# An antibody Fv against a Chromobacterium KH domain-containing protein

A phenylalanine lay exposed on a strand of the target, a KH domain-containing protein from Chromobacterium. With a nearby tyrosine and leucine, it formed a hydrophobic patch in a site otherwise rich in charged side chains, many of them acidic.

The target sequence, possibly a single domain of the protein: MATTIAQEIHRLKMLSNQIESLIKKETGANIEWTFRGQGNERFTISGTPDDVNAAVAFSAKMNSLRLEEPIVYDEELDTSFAYLCK

The starting antibody Fv: VH: QVQLVQSGAEVKKPGASVKVSCKGSGYTFRHYFMHWVRQAPGQRLEWIGEIDAYDGETKYNQKFKGRVTLTVDISASTAYMELSSLRSEDTAVYYCARRPPGPQGPLQIWGQGTLVTVSS VL: DVVMTQSPLSLPVTPGEPASISCRSSQSLVNSNGYTYLNWYLQKPGQSPQLLIYGASNRASGVPDRFSGSGSGTDFTLKISRVEAEDVGVYYCMQSLEYPFTFGQGTKVEIK

Folding the sequences together gives this model.
Amino acid sequence: MATTIAQEIHRLKMLSNQIESLIKKETGANIEWTFRGQGNERFTISGTPDDVNAAVAFSAKMNSLRLEEPIVYDEELDTSFAYLCK
Amino acid sequence: QVQLVQSGAEVKKPGASVKVSCKGSGYTFRHYFMHWVRQAPGQRLEWIGEIDAYDGETKYNQKFKGRVTLTVDISASTAYMELSSLRSEDTAVYYCARRPPGPQGPLQIWGQGTLVTVSS
Amino acid sequence: DVVMTQSPLSLPVTPGEPASISCRSSQSLVNSNGYTYLNWYLQKPGQSPQLLIYGASNRASGVPDRFSGSGSGTDFTLKISRVEAEDVGVYYCMQSLEYPFTFGQGTKVEIK
């Protein structure tokens, strides 16, 4: 075991911040990127509907990621989220 | 409408275990995280952990590491929290709360709470 | 763990008057993506907590506009422009930037 659970959580948070900053730089979208799955092989993008649409389009084009299902909209928070995989 | 309904109050002896259920309705269960929070009498709210209903992945407050297990049954739209090796200081109201994924993903919908009393 | 500190811990109010609750975190709650991971909850007597404010300043669905949140970094404020009898209860701030998620001590608002 090369890393503790706390070290891995910190690493993934740092990587999420880098990805979020890249998407903001390239698209202007403000989103949250979350790693999912045992090998961190699945992802969630969340934010406003317009921001999520832009981030999903960027991720598909630049990183070859695919939606696992249609984008979900939460009307109470005016928030969309997308589930992506390779 | 979105609703979280928890199982009923429990009275336990020290050393026992308790399993609290939280059934979600009115939404697609696997799309949201389920969190667990407790409140001992006269104390602040205390976060126990979360489970991602999409794949069962969990994160726990280290304070409870080794004693708490979070699970989901997606087909029943139900989350469970099991707390083992109960002590009198575990007496509290235990809440489930749904969280959407997102940069500002708050604990937006809460269950009614389950009183767990641990007494000798 | 991120420590959340509220003041005051007890706030007796007269209906119709404004109220203000302070919350301070031991570290910045603003992420590099610009989001602020601070939430406010109200727990009315005998009830479960209910969400009032998320992202420091966004009102949750159904929350009256007399409630407003402000602040950035480590210092946050919840304001009630005109307190009503139904606003009594314990108010909590919570941070969701770092695990474990942590709450303030609570501020008990009551009619004097």

All structures and binding outcomes described here were computed, and none was measured in an assay. Binder residues carry the prefix H: for the heavy chain or L: for the light chain, and target residues carry none. Numbering runs sequentially along each chain.

In the starting model, that phenylalanine, F81, was covered by H:Y32, H:P100 and H:P101. Around it, salt bridges joined H:R30 to E69, H:D52 to R36 and H:R98 to D74, while CDR-L1 reached N17 and E20 on a helix. A script chose the mutations, and each variant was built on and compared with the incumbent, the best design up to that point.

## 1. H:H31K and H:P103L

Predicted affinity decreased when H:H31K in CDR-H1 was combined with H:P103L in CDR-H3, and the starting design remained the incumbent. The histidine had hydrogen-bonded to E69 and nestled against E69, V72 and Y83, with its backbone also bonded to Y83. The proline had rested on E32.

The variant could not be placed reliably on the target, so its contacts were unknown. A flexible lysine might suit the charge of E69 yet fail to replace a flat ring, but the loss could not be assigned to either mutation alone.

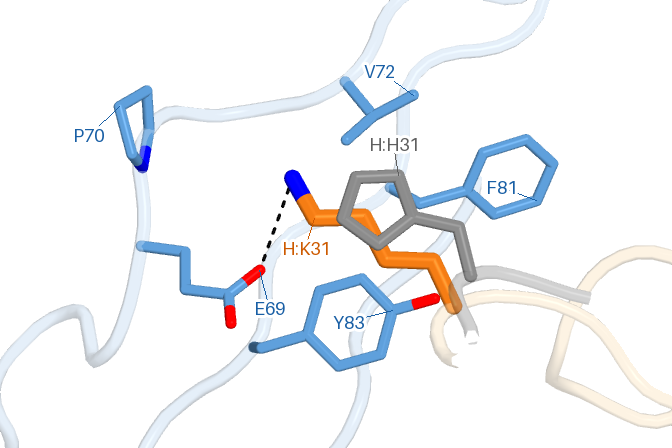
H:H31K beside E69, V72, F81 and Y83, with the old side chain in gray, the new one in orange and target residues in blue. Only one of the repeated predictions is pictured each time, with dashes for its possible hydrogen bonds; some don't hold up in repeat predictions, and the text doesn't count them.

## 2. H:Q108N

Shortening a CDR-H3 side chain with H:Q108N left predicted affinity about the same, and the mutation was not kept. The glutamine had only grazed D74, E76 and L77. The asparagine lay against E76 and formed a hydrogen bond to it. Such a bond on an exposed loop may be worth little, since both partners must give up bonds to water.

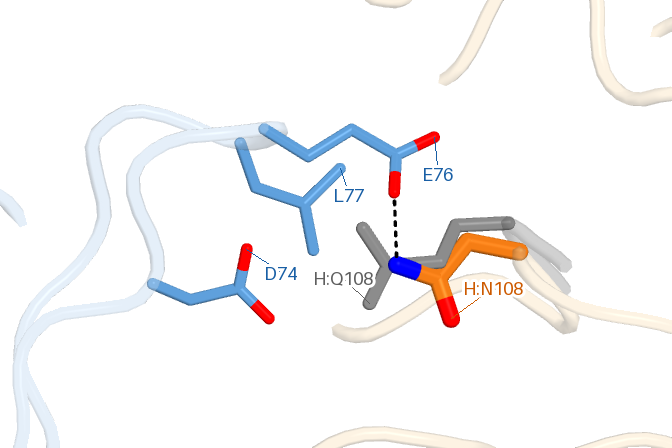
H:Q108N with target residues D74, E76 and L77.

## 3. L:Y37V

The CDR-L1 mutation L:Y37V made no appreciable difference to predicted affinity, so the tyrosine stayed. It had leaned on E32 and hydrogen-bonded to it, whereas the much shorter valine made no lasting contact with the target. The tyrosine's interaction therefore appeared to contribute little net binding in this model.

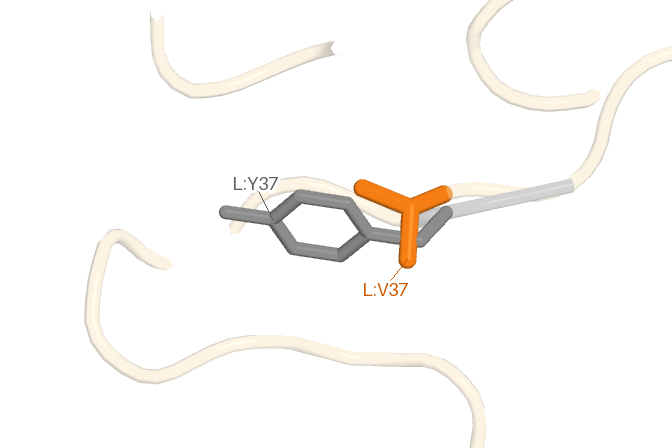
L:Y37V, with the old binder overlaid on the new pose and no target residue near enough to draw.

## 4. H:P103A

With H:P103A, predicted affinity increased, and the variant became the incumbent. Proline had simply rested against E32, but alanine engaged that residue through a backbone hydrogen bond.

Proline has no amide hydrogen, and its ring restricts the shape of the main chain. Replacing it plausibly let this part of CDR-H3 present its backbone to the strand carrying E32.

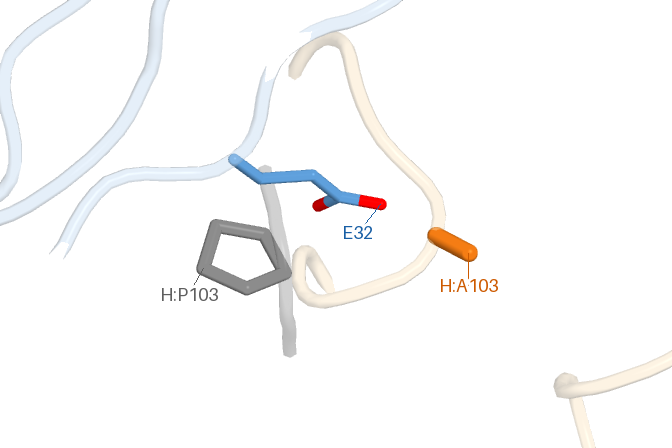
H:P103A and target residue E32, with the old binder overlaid on the new pose.

## 5. H:Y54R and H:A103S

Pairing H:Y54R in CDR-H2 with H:A103S held predicted affinity roughly level, and neither was carried forward. The tyrosine had lain against R36, E69 and Y83 and hydrogen-bonded to E68 and E69. Arginine formed salt bridges with both glutamates and still touched Y83, but it brought its positive charge close to R36. Serine preserved the backbone bond to E32 and added one from its hydroxyl.

Repulsion from R36 may have offset the new attractions, although contacts also shifted elsewhere and the two mutations could not be separated.

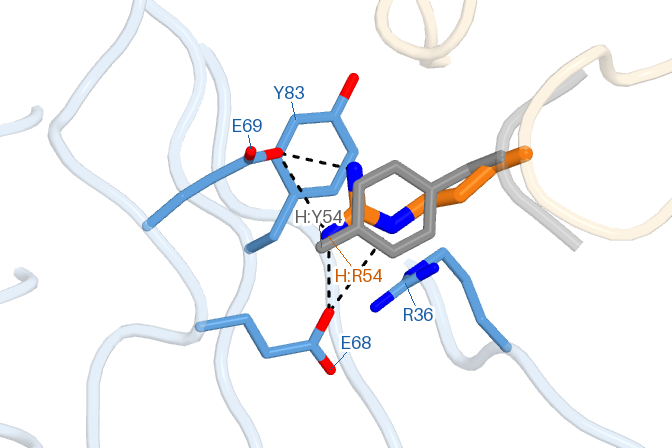
H:Y54R among target residues R36, E68, E69 and Y83.

## 6. H:Q108N on the H:A103 background

Tried on the incumbent carrying H:A103, H:Q108N again produced no clear change in predicted affinity and was set aside. The side chain traded the glutamine's contact with L77 for packing and a hydrogen bond at E76. Elsewhere, L:Y54 gained a bond to the L77 backbone and L:S32 lost touch with N17. The exchange appeared to be an even one.

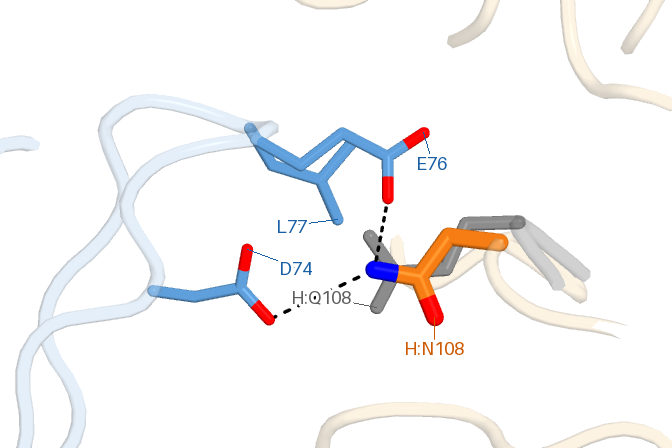
H:Q108N near D74, E76 and L77 of the target.

## 7. H:P101D

Predicted affinity decreased sharply with H:P101D in CDR-H3, and the incumbent stood. The proline had sat on T44 and F81, and no dependable bound structure emerged for the aspartate variant. A carboxylate is costly to strip of water and gains little from the face of an aromatic ring. That mismatch, the loss of proline's shape, or both could have accounted for the result.

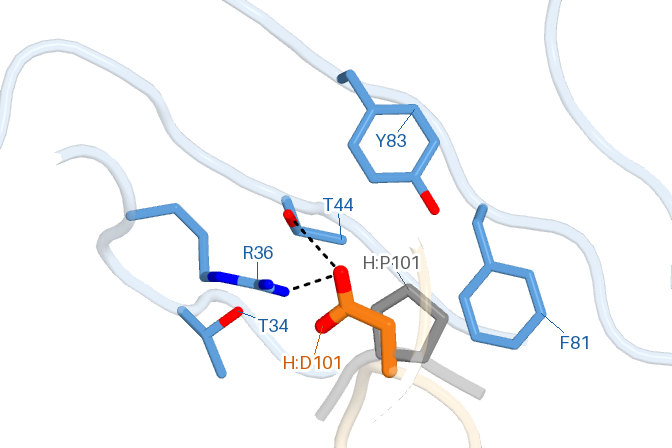
H:P101D with target residues T34, R36, T44, F81 and Y83.

## 8. H:A103L and H:Q108N

Together, H:A103L and H:Q108N increased predicted affinity, and both passed into the new incumbent. Leucine kept the backbone hydrogen bond to E32. The asparagine only brushed E76 and L77, where glutamine had packed against L77.

Variant 6 had shown H:Q108N to be neutral on the same background, which pointed to the leucine, alone or in concert with the asparagine. The contacts did not explain the gain. The result also suggested that H:H31K had been the liability in variant 1.

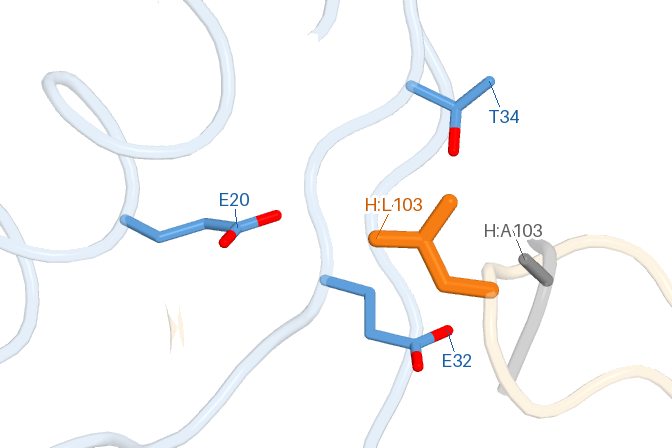
H:A103L with target residues E20, E32 and T34.

## 9. H:P101I

H:P101I caused a large decrease in predicted affinity and was discarded. Isoleucine retained the contact with T44 and reached R36 and Y83, but it no longer lay on F81.

A charged and a hydrophobic replacement had now both fared badly, so nonpolar character alone was evidently insufficient. The position probably depended on proline's compact fit against F81, or on the loop conformation that its ring imposed.

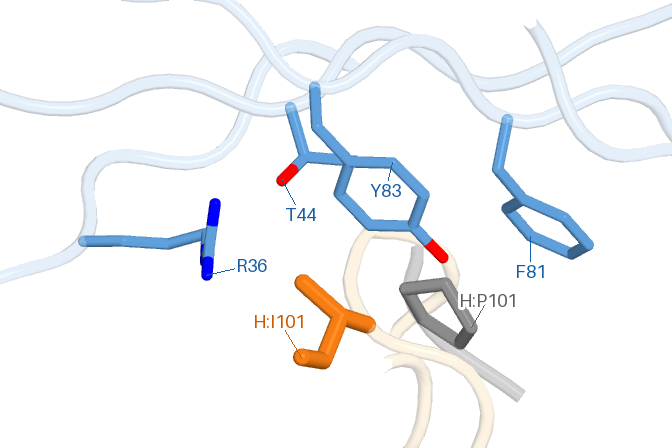
H:P101I among target residues R36, T44, F81 and Y83.

## 10. H:P106A and L:Y35F

Predicted affinity was essentially unchanged by H:P106A in CDR-H3 together with L:Y35F in CDR-L1, and the pair was not adopted. The proline had made glancing contact with L77, which alanine did not sustain. On the light chain, a tyrosine with no stable target contact gave way to a phenylalanine that settled against N30, I31 and E32.

Among other shifts, H:F33 gained contact with T34 and R36, while H:P100 came away from F81. This variant alone could not distinguish two neutral mutations from a gain cancelled by a loss.

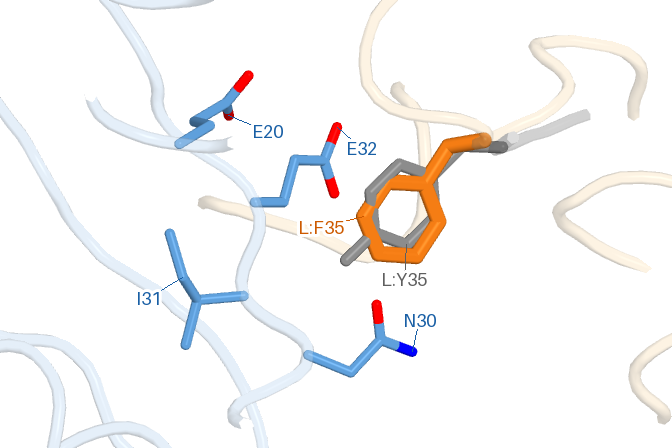
L:Y35F with target residues E20, N30, I31 and E32.

## 11. L:Y35M

The single mutation L:Y35M gave about the same predicted affinity as the incumbent, which was retained. Unlike the tyrosine, methionine reached I31 and E32, although the hydrogen bond from L:N31 to N17 disappeared. The added packing may have been too modest to repay that loss and the cost of ordering a flexible side chain.

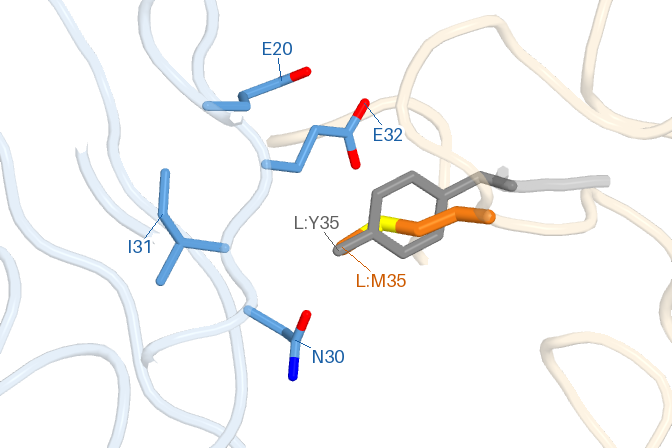
L:Y35M near E20, N30, I31 and E32 of the target.

## 12. H:Y54F

Removing a hydroxyl through H:Y54F decreased predicted affinity, so the tyrosine was kept. In the incumbent it had hydrogen-bonded to E68 and touched R36, R42, E68, E69 and Y83. Phenylalanine held on only to R36 and R42.

The hydroxyl seemed to tether the ring to the acidic side of this surface. That reading agreed with variant 5, in which arginine still engaged E68 and predicted affinity held.

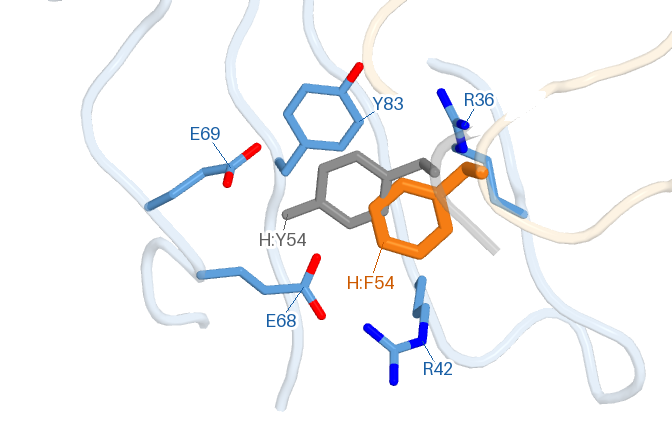
H:Y54F among target residues R36, R42, E68, E69 and Y83.

## 13. H:D55M and L:E98Q

Combining H:D55M in CDR-H2 with L:E98Q in CDR-L3 had no evident effect on predicted affinity, and the incumbent stayed. Both acids had been marginal, with H:D55 skimming R36 and G37 and L:E98 just reaching K13. Methionine lay along R36 and R42, while glutamine found no consistent partner. Neither negative charge appeared essential, though opposing effects could not be excluded.

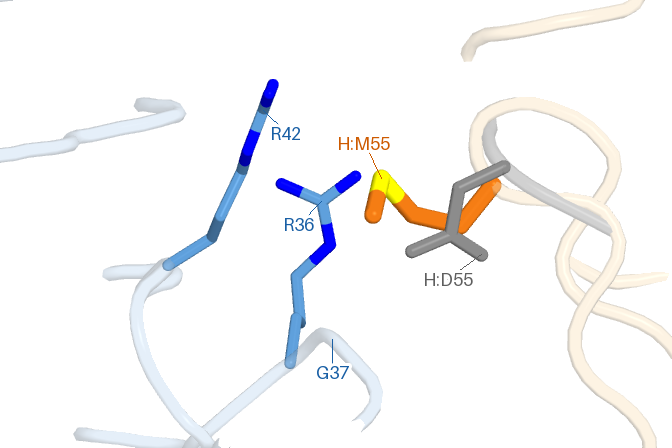
H:D55M with target residues R36, G37 and R42.

## 14. H:R98Y and H:L103V

A steep decrease in predicted affinity followed the CDR-H3 mutations H:R98Y and H:L103V, and both were dropped. The arginine had formed a salt bridge with D74, and the leucine a backbone hydrogen bond with E32. The new complex was too uncertain for its contacts to be read.

Tyrosine could not supply the arginine's charge, which made the salt bridge a natural suspect. However, β-branched valine might also have disturbed the backbone near E32, and neither mutation was examined alone.

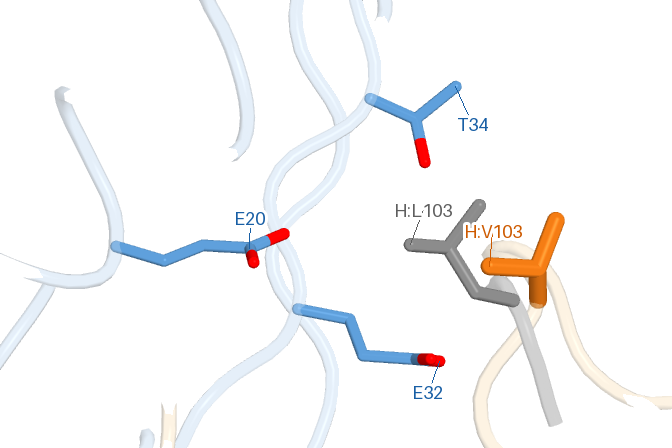
H:L103V with target residues E20, E32 and T34.

## 15. H:D55V and H:Q104R

The variant bearing H:D55V and H:Q104R roughly matched the incumbent in predicted affinity and did not replace it. Valine, like the aspartate, stayed at the fringe near G37. In CDR-H3, arginine kept the glutamine's backbone bond and packing at E32, extended across N30 and I31, and hydrogen-bonded to both the side chain and the backbone of N30.

The cost of immobilizing and partly desolvating a long, charged side chain may have absorbed the benefit of these contacts.

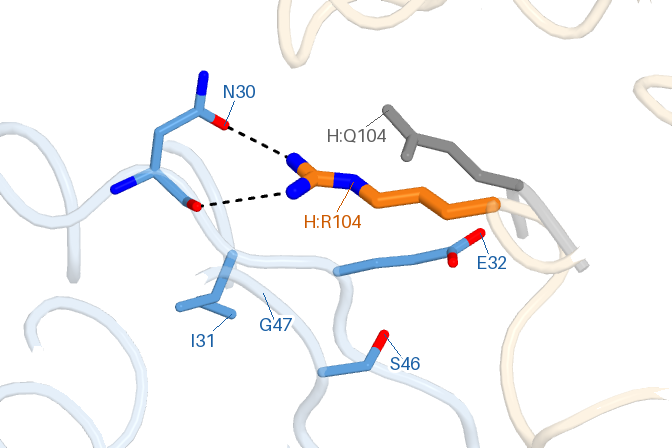
H:Q104R with target residues N30, I31, E32, S46 and G47.

## 16. L:Y35F

On its own, L:Y35F increased predicted affinity and gave a new incumbent. As in variant 10, phenylalanine lay against N30, I31 and E32, where tyrosine had found no stable contact. Elsewhere, H:H31 shifted its packing from Y83 to F81, and L:Y37 regained its hydrogen bond to E32.

Without a hydroxyl to keep solvated, the ring could presumably settle onto this surface, and it offered a broader, stiffer face than methionine. Since variant 10 differed only by H:P106A, that mutation had probably masked the benefit.

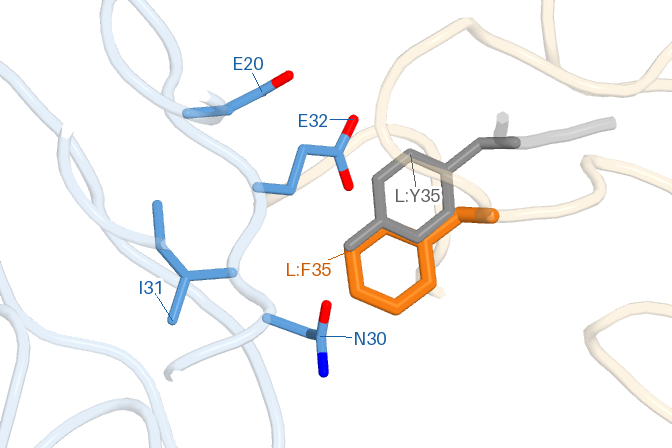
L:Y35F beside E20, N30, I31 and E32 of the target.

## The resulting design

The best design overall was variant 16: VH: QVQLVQSGAEVKKPGASVKVSCKGSGYTFRHYFMHWVRQAPGQRLEWIGEIDAYDGETKYNQKFKGRVTLTVDISASTAYMELSSLRSEDTAVYYCARRPPGLQGPLNIWGQGTLVTVSS VL: DVVMTQSPLSLPVTPGEPASISCRSSQSLVNSNGFTYLNWYLQKPGQSPQLLIYGASNRASGVPDRFSGSGSGTDFTLKISRVEAEDVGVYYCMQSLEYPFTFGQGTKVEIK

It differed from the start by H:P103L, H:Q108N and L:Y35F. Its predicted affinity was far higher than that of the starting Fv, and its interface was modelled with moderate confidence.

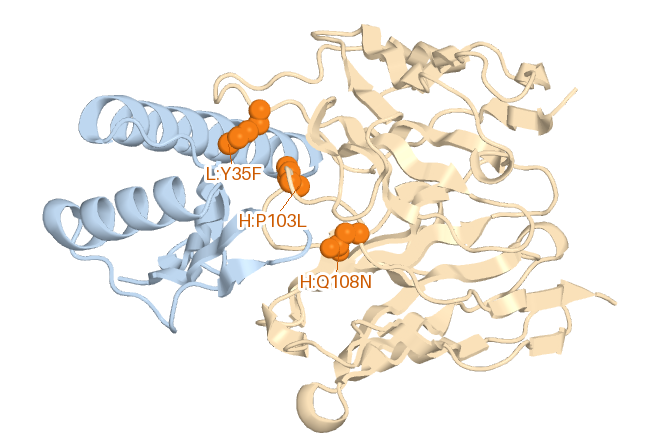
The whole final complex, with the target in pale blue, the binder in pale orange and the side chains that differ from the start as orange spheres.

## What the target wanted from a binder

At the hydrophobic patch, the predictions favored prolines: H:P101 against T44 and F81, and more tentatively H:P106 beside L77. H:P100 and H:Y32 also covered F81 but were never varied. Around the patch, they favored polar partners for the target's acids, particularly a tyrosine at H:54 able to bond to E68. H:H31 at E69 and H:R98 at D74 also seemed worth preserving, although that evidence came from paired mutations.

The predicted gains lay near E32. They called for a residue at H:103 whose backbone could form a hydrogen bond, with leucine alongside H:N108 faring best, and for a nonpolar aromatic ring at L:35 against N30, I31 and E32.

The predictions argued against replacing H:P101 with either aspartate or isoleucine, and against leaving H:54 without a hydrogen-bonding group. Extra polar contacts to the loop residues E76 and N30 brought no evident benefit in the variants that made them.